Side-chain substitutions in an antibody Fv against a Paenibacillus monooxygenase

The target was an antibiotic biosynthesis monooxygenase from Paenibacillus: MYIEMLTIVVQEGFAEQVAARFTAPAEVEKAEGFLDLSVMAKRPSKGEQEVIVMIRWSSEAHWKAWEVSEPHLEGHRRERERGKPPFVVSSKSAVYAVHATKGPAGAE

The starting binder was an antibody Fv: VH: QVQLVQSGAEVKKPGSSVKVSCKASGYTFSVSLLHWVRQAPGQGLEWIGYILPLYGMTEYNQNFKDKATITADESTNTAYMELSSLRSEDTAFYFCARLTNRKAYWGQGTTVTVSS VL: DIQLTQSPSSLSASVGDRVTMSCKSSQSFSSVTKGNRFLAWYQQKPGKAPKLLIYWASKLASGVPSRFSGSGSGTDFTLTISSLQPEDIATYYCHQNLDGYTFGGGTKLEIK

Folding the sequences together gives this model.
């Protein structure tokens, strides 16, 4: 399993707009190996709020195949044309290989 | 249109190796996963593994990690599967396939026969 | 990898019968959002490559007759043929791509 995390800092009051944008139907949901997407919001602090978008992938190969896919590249072109929303303070991404996972007791 | 054309039937002796090819057309080979699946006579389908050709990234079914080696040649749009240390239990049809969430495309299959 | 157990291993029925077959997973697909999207059914006729029949547990692939339907969630999935036709003689495999790519052992369907 391979996890992609987007950390987006917004002005306080705008976390729901980020969540709505990422929960709308998108091409990534059709990608092979896409497992799910979660949007998480931290409590606001100093007029800002951190939002994390976490995407779970079956493997690094599935994530890489998505990264070079035409739907993904087209999505990036559209994002550039639309421009950054003025309420976004910063954004960054990171990817993680999952080394271990635990389930509920007795689920194994 | 997606087409996967496999190499011809092979007859091999125990202890030898075999390399099956799969030539792909009708899609972008380098950036798509290509799978190998086997079917022994009268048996079910077994997933062997896949390759993402551009990066040479592979994943194997644990049962095949010491048996199969999957490679690709982007210049010819051709994937390969090599089976080592052949035994009679390796006698089967071997398919290459493009398996997506909504569509599947299969090669015609390659018979590998291992006989002493 | 996820193991898929199909039952029955073989099945014999008459033309016009309602046919049902089962696929059980070693792991729950409810562990991910919309986990049903990782379960598919294939039809394979003798001497042919498998054909995708159902994807996302319940969606018909292109060109598949409406007498085929799929259902289920969690660990239990079902393929149903509402009115069996002679051309439905085949082996049916469930398939998952949630963790690896595995097939069930198959259900061989024959016409009486």
């Amino acid at each position: 399993m391979y996890i992609e995390m987007l950390t987006i800092v917004v002005q306080e009051g705008f976390a729901e707009q980020v969540a709505a944008r990422f929960t709308a139907p998108a091409e990534v949901e059709k990608a092979e190996g896409f497992l799910d997407l979660s949007v998480m919001a931290k409590r606001p602090s100093k007029g800002e709020q951190e939002v994390i978008v976490m995407i779970r992938w079956s493997s690094e190969a599935h994530w890489k195949a998505w990264e070079v896919s035409e739907p993904h590249l087209e999505g990036h072109r559209r994002e550039r044309e639309r421009g950054k929303p003025p309420f976004v303070v910063s954004s960054k991404s990171a990817v993680y290989a999952v080394h271990a996972t635990k389930g509920p007791a007795g689920a194994e | 249109q997606v087409q996967l054309v496999q190499s011809g039937a092979e007859v091999k002796k125990p202890g030898s190796s075999v390399k099956v090819s799969c030539k792909a057309s009708g899609y972008t080979f380098s950036v798509s996963l290509l799978h190998w699946v086997r079917q022994a006579p009268g048996q079910g389908l077994e997933w062997i593994g896949y390759i993402l050709p551009l990066y040479g990234m592979t994943e194997y079914n644990q049962n095949f990690k010491d048996k199969a080696t999957i490679t690709a040649d982007e210049s010819t749009n051709t994937a390969y599967m090599e089976l080592s240390s052949l035994r009679s239990e390796d006698t089967a049809f071997y398919f290459c396939a493009r398996l997506t969430n909504r569509k599947a495309y299969w090669g015609q299959g390659t018979t590998v026969t291992v006989s002493s | 990898d996820i193991q898929l157990t199909q039952s029955p291993s073989s099945l014999s029925a008459s033309v016009g019968d309602r046919v049902t077959m089962s696929c059980k997973s070693s792991q729950s697909f409810s562990s991910v959002t919309k986990g049903n999207r990782f379960l598919a059914w294939y039809q394979q006729k003798p001497g042919k490559a498998p054909k995708l029949l159902i994807y996302w547990a319940s969606k018909l692939a292109s060109g598949v007759p409406s007498r085929f339907s799929g259902s289920g969630s969690g660990t239990d999935f079902t393929l149903t043929i509402s009115s069996l036709q002679p051309e439905d003689i085949a082996t049916y495999y469930c398939h998952q791509n949630l963790d690896g790519y595995t097939f069930g052992g198959g259900t061989k369907l024959e016409i009486k």

The site combined a helical stretch of the target, running from Glu60 to Val68, with a charged patch around Lys30 and Glu32 and a strand bearing Leu35. Antibody residues are marked HC or LC for the heavy or light chain, and unmarked residues belong to the target. Numbering is sequential along each chain and follows no antibody scheme. All structures and changes in binding were predicted by a model, and none was measured in the lab.

The first round put threonine in place of HC Tyr50, glutamate in place of HC Met57 and methionine in place of LC Phe38. The tyrosine had hydrogen-bonded to Ser59 and rested on Ala61 and His62. HC Met57 had covered Glu60, Ala61 and Lys64, and the phenylalanine had met Phe34 and Leu35. The variant scored far below the parent sequence, the best design so far. The model could not place it reliably, so repulsion between the new glutamate and Glu60 was only a possibility.

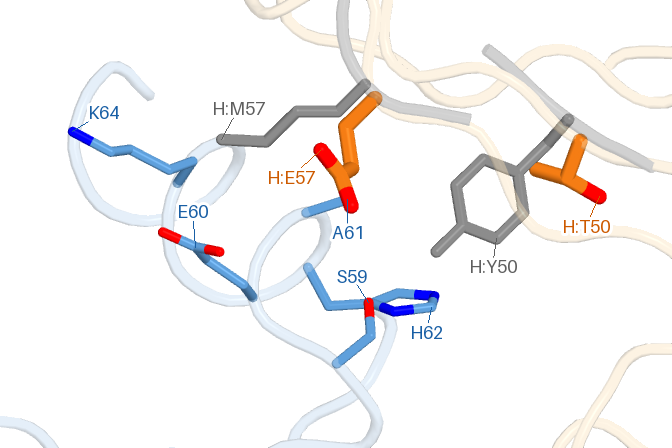
Glutamate for HC Met57 and threonine for HC Tyr50 are overlaid on the parent pose near Ser59 to His62 and Lys64, with old side chains gray, new ones orange and target residues blue. Here and below, any dashes link polar atoms that lie close in one sampled model; the description keeps to bonds found in a majority of the models.

Round two tried lysine in place of HC Leu52, which had lain against Ala61, Lys64 and Ala65. This was predicted to impair binding severely. No dependable pose emerged, but a positive charge plausibly fitted poorly between two alanines and another lysine.

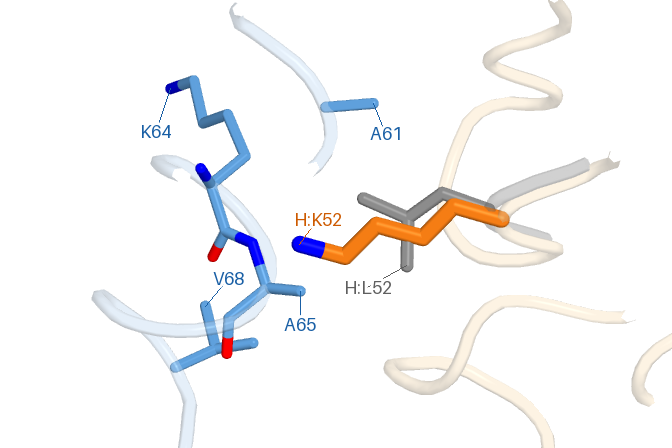
Lysine for HC Leu52 is overlaid on the parent pose beside Ala61, Lys64, Ala65 and Val68.

Next came threonine in place of HC Leu33, isoleucine in place of HC Leu99 and valine in place of LC Leu98. The first leucine had pressed on His62, the second had grazed Glu32, and the third had brushed Leu35 and Ser58. By the model, this design was much less likely to bind. Its placement was uncertain, and the cost could not be assigned among the three beta-branched replacements.

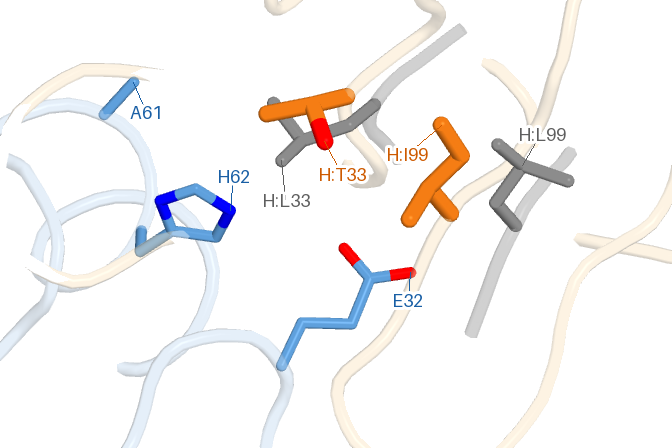
Threonine for HC Leu33 and isoleucine for HC Leu99 appear with Glu32, Ala61 and His62.

Round four used isoleucine in place of HC Leu52, phenylalanine in place of HC Met57 and glycine in place of HC Asn101. The leucine and methionine had shared the helix surface around Ala61 and Lys64, while the asparagine had touched Glu32 and hydrogen-bonded to the Ala31 backbone. The result scored far below the parent sequence, with no trustworthy pose. Altered shapes against the helix or the missing asparagine side chain might have been responsible.

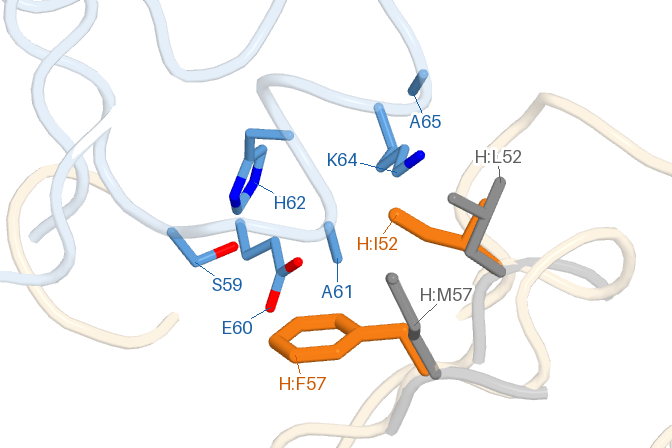
Phenylalanine for HC Met57 and isoleucine for HC Leu52 are overlaid on the parent pose near Glu60, Ala61, Lys64 and Ala65.

Round five put lysine in place of HC Met57, which had covered Glu60, Ala61 and Lys64, and glycine in place of HC Thr100, which had just reached Glu32. The pair was predicted to impair binding greatly. The modelled complex was too uncertain to explain why.

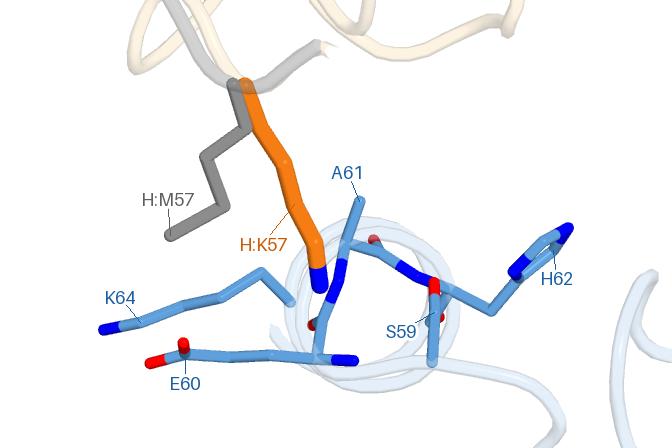
Lysine for HC Met57 is overlaid on the parent pose near Ser59 to His62 and Lys64.

Round six brought threonine in place of HC Val31 and leucine in place of both HC Tyr50 and HC Met57. The valine had touched Val68, the tyrosine Ser59, Ala61 and His62, and the methionine Glu60, Ala61 and Lys64. This design scored above the parent sequence, and all three substitutions were carried forward.

HC Thr31 and HC Leu57 kept their predecessors' partners, whereas HC Leu50 gave up the hydrogen bond and only skimmed the helix. HC Glu59 now bonded to the target's Ser59, and HC Leu33 spread onto Ala61 and Ala65 as HC Leu52 left Ala61. HC Arg102 also no longer sat near the like charge of Lys30. Removing the bulky ring may have let the helix settle differently, though no substitution was tested alone.

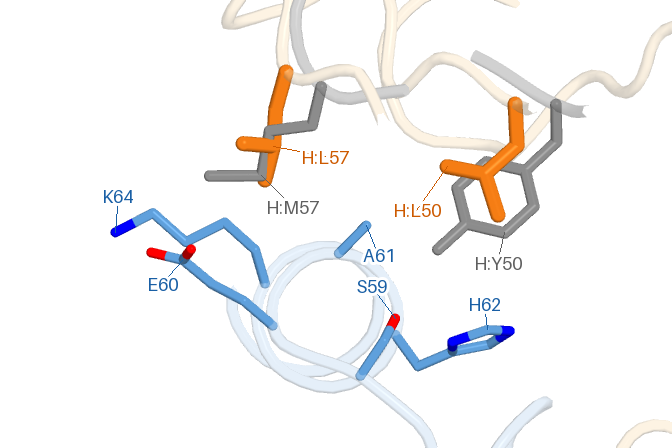
Leucines for HC Met57 and HC Tyr50 appear with Ser59 to His62 and Lys64.

Round seven put isoleucine in place of HC Asn101 and glutamate in place of HC Arg102. By then the asparagine only brushed Ala31, Glu32 and Gly33, and the arginine had no stable partner. The pair was predicted to improve binding, and both joined the parent sequence.

HC Ile101 lay against Glu32, and HC Glu102 lightly touched Lys30. Glu32 also gained contact with HC Leu33 and a hydrogen bond from HC His35, while LC Trp56 met Lys30. HC Glu59 lost its hold on Glu60 and Ala61. Reversing the charge near Lys30 probably helped this patch close up, although the isoleucine may have contributed as well.

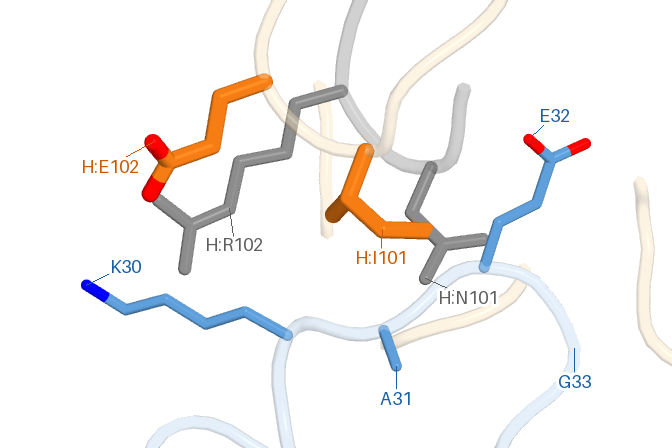
Isoleucine for HC Asn101 and glutamate for HC Arg102 appear with Lys30 to Gly33.

Round eight tested only glycine in place of HC Thr100, still at the fringe of Glu32. By the model, the variant was more likely to bind, and it became the parent sequence. The glycine hardly touched Glu32 either, but HC Glu102 now rested against Lys30. Glycine allows backbone angles that other residues resist, so it may have helped the loop position that glutamate. This cast suspicion on the lysine in round five, although the background had differed.

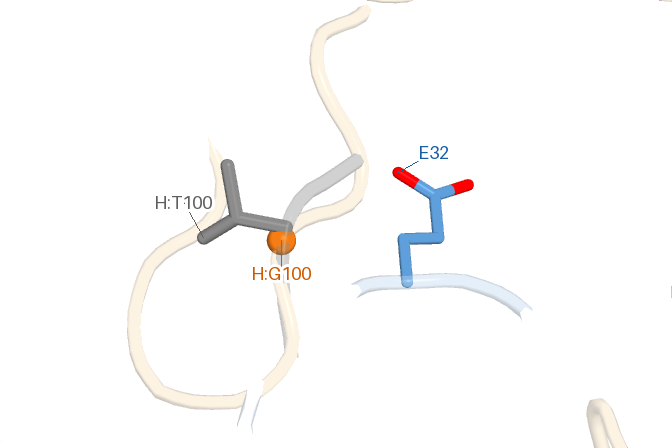
Glycine for HC Thr100 is shown with Glu32.

Round nine introduced proline in place of HC Leu57, which had spanned Glu60, Ala61 and Lys64, and isoleucine in place of LC Arg37, which had formed a salt bridge with Glu29. It scored below the parent sequence. Proline reached only Ala61, and isoleucine found no lasting contact. Either the reduced coverage or the lost charge pair could have accounted for the drop.

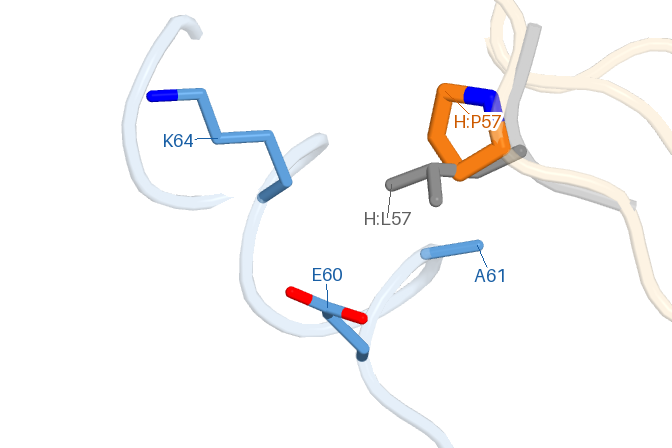
Proline for HC Leu57 is shown with Glu60, Ala61 and Lys64.

Round ten combined proline in place of HC Leu52, methionine in place of LC Phe38 and valine in place of LC Leu98. HC Leu52 had sat on Lys64 and Ala65, the phenylalanine had leaned on Leu35, and LC Leu98 had grazed Leu35 and Ser58. Together they were predicted to impair binding sharply. The LC positions kept their partners, but proline touched only Ala61. HC Leu33 lost Ala61, and HC Glu59 shifted there from Ser59. That pattern suggested disturbed packing along the helix, without isolating the proline as its cause.

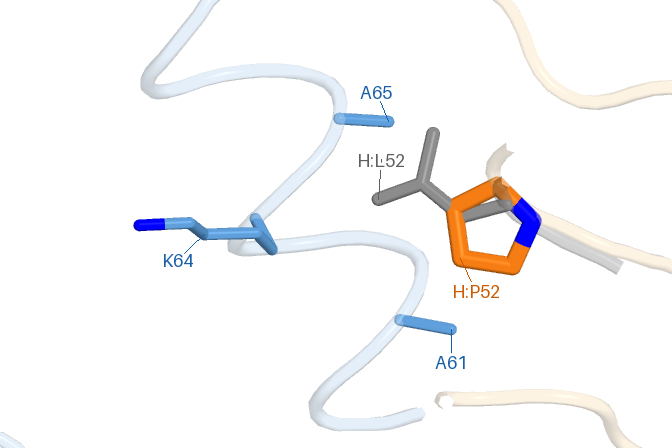
Proline for HC Leu52 is shown with Ala61, Lys64 and Ala65.

Then came serine in place of HC Gly100, marginally in contact with Glu32, and isoleucine in place of LC Leu98, at the edge of Leu35 and Ser58. The model rated this design less likely to bind. Those faint contacts persisted, but HC Glu102 lost both its packing and its salt bridge with Lys30. This fitted the idea that glycine helped arrange the loop, though the LC change could not be excluded.

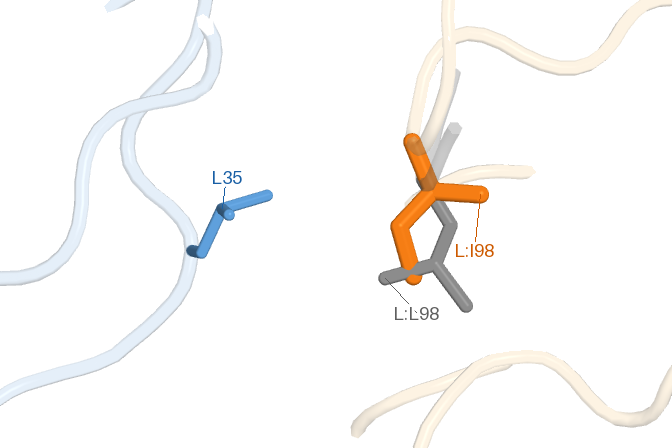
Isoleucine for LC Leu98 is shown with Leu35.

Round twelve put phenylalanine in place of both HC Tyr55 and HC Glu102, and tyrosine in place of LC Leu98. HC Tyr55 had lain on Lys64 and Val68, the glutamate had paired with Lys30, and the leucine had skimmed Leu35 and Ser58. The variant scored about level with the parent sequence and was not kept. HC Phe55 held the same partners, HC Phe102 met Lys30 without a salt bridge, and LC Tyr98 settled against Leu35. Added packing may have offset the lost charge pair.

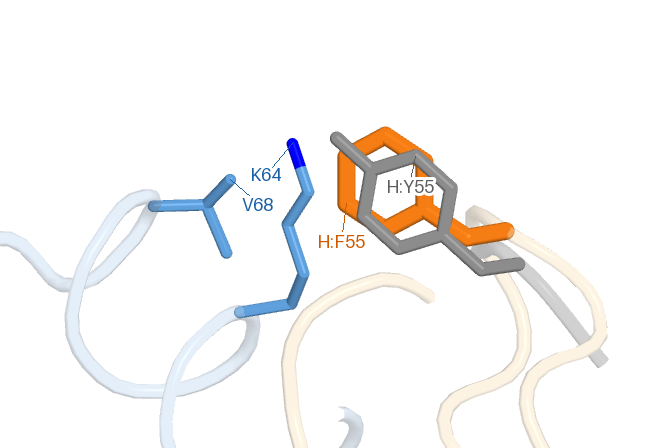
Phenylalanine for HC Tyr55 is shown with Lys64 and Val68.

Round thirteen tried valine in place of HC Leu33, which had contacted Glu32, Ala61, His62 and Ala65, and serine in place of HC Ile101, which had rested on Glu32. The design was far less likely to bind, by the model. Valine scarcely reached the leucine's partners, and serine only brushed Lys30. The salt bridges to Lys30 and Glu29 disappeared, although HC Leu52 gained Ala61 and HC Leu54 gained Val68. The shorter side chains probably left the centre of the interface underfilled.

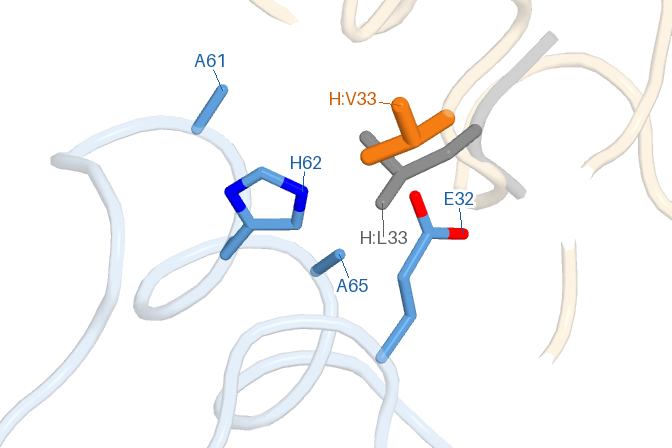
Valine for HC Leu33 is shown with Glu32, Ala61, His62 and Ala65.

Round fourteen used lysine in place of HC Leu57, asparagine in place of HC Ile101 and arginine in place of HC Glu102. The old residues had engaged the helix around Ala61, the loop at Glu32 and the charge of Lys30, respectively. The combination scored below the parent sequence. Lysine formed a salt bridge with Glu60 but left Lys64, asparagine hydrogen-bonded to the Ala31 backbone, and arginine sat close to Lys30. Repulsion and lost packing apparently outweighed the new polar bonds.

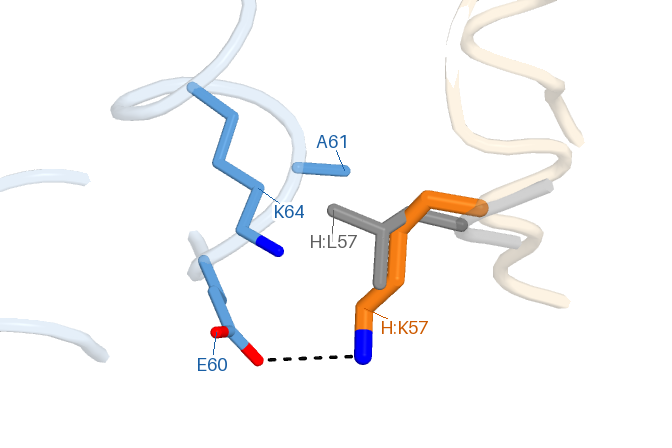
Lysine for HC Leu57 is shown with Glu60, Ala61 and Lys64.

Round fifteen put threonine in place of HC Leu33, the residue linking Glu32 to Ala61, His62 and Ala65. This substitution was predicted to impair binding. Threonine hydrogen-bonded to Glu32 but lost the leucine's packing, and HC Tyr55 came away from Val68. A hydrogen bond seemed a poor exchange for nonpolar reach here.

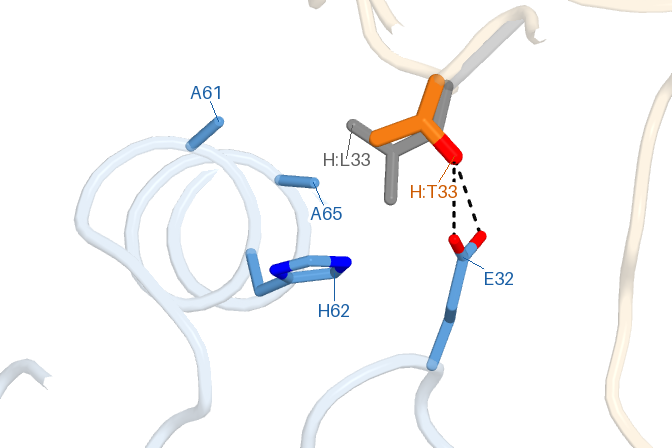
Threonine for HC Leu33 is shown with Glu32, Ala61, His62 and Ala65.

The best design overall was the one from round eight: VH: QVQLVQSGAEVKKPGSSVKVSCKASGYTFSTSLLHWVRQAPGQGLEWIGLILPLYGLTEYNQNFKDKATITADESTNTAYMELSSLRSEDTAFYFCARLGIEKAYWGQGTTVTVSS VL: DIQLTQSPSSLSASVGDRVTMSCKSSQSFSSVTKGNRFLAWYQQKPGKAPKLLIYWASKLASGVPSRFSGSGSGTDFTLTISSLQPEDIATYYCHQNLDGYTFGGGTKLEIK

It carried HC Thr31, HC Leu50, HC Leu57, HC Gly100, HC Ile101 and HC Glu102, with the LC unchanged. It scored far above the starting design, and its predicted interface was moderately confident.

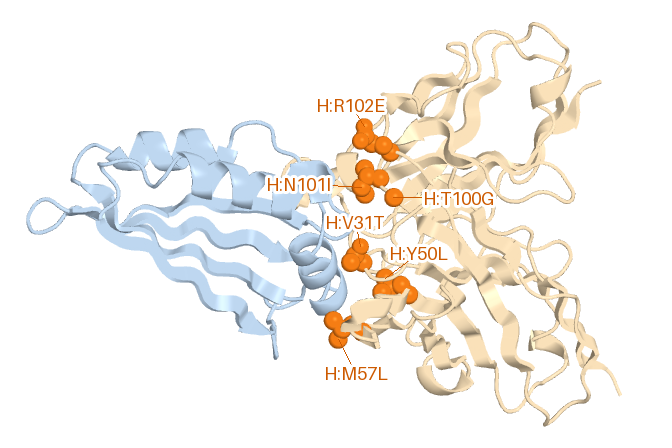
The final complex is shown with the target pale blue, the binder pale orange and side chains that differ from the start as orange spheres.

Against this target, the predictions favored nonpolar side chains with enough reach to cover the helix: HC Leu33 between Glu32 and the surface around His62, HC Leu52 on Lys64 and Ala65, and HC Leu57 across Glu60, Ala61 and Lys64. Either tyrosine or phenylalanine at HC position 55 covered Lys64 and Val68. At the charged patch, they favored flexible HC Gly100, nonpolar HC Ile101 and acidic HC Glu102 facing Lys30, although phenylalanine there was tolerated in one combination. HC His35 and LC Tyr101 supplied hydrogen bonds to Glu32, LC Arg37 paired with Glu29, and LC Phe38 and LC Trp56 covered Leu35 and Lys30.

The clearest things to avoid, by the model, were lysine at HC position 52 and a short side chain at HC position 33. Combined substitutions also argued, less directly, against prolines facing the helix, charge at HC position 57 and a positive residue beside Lys30.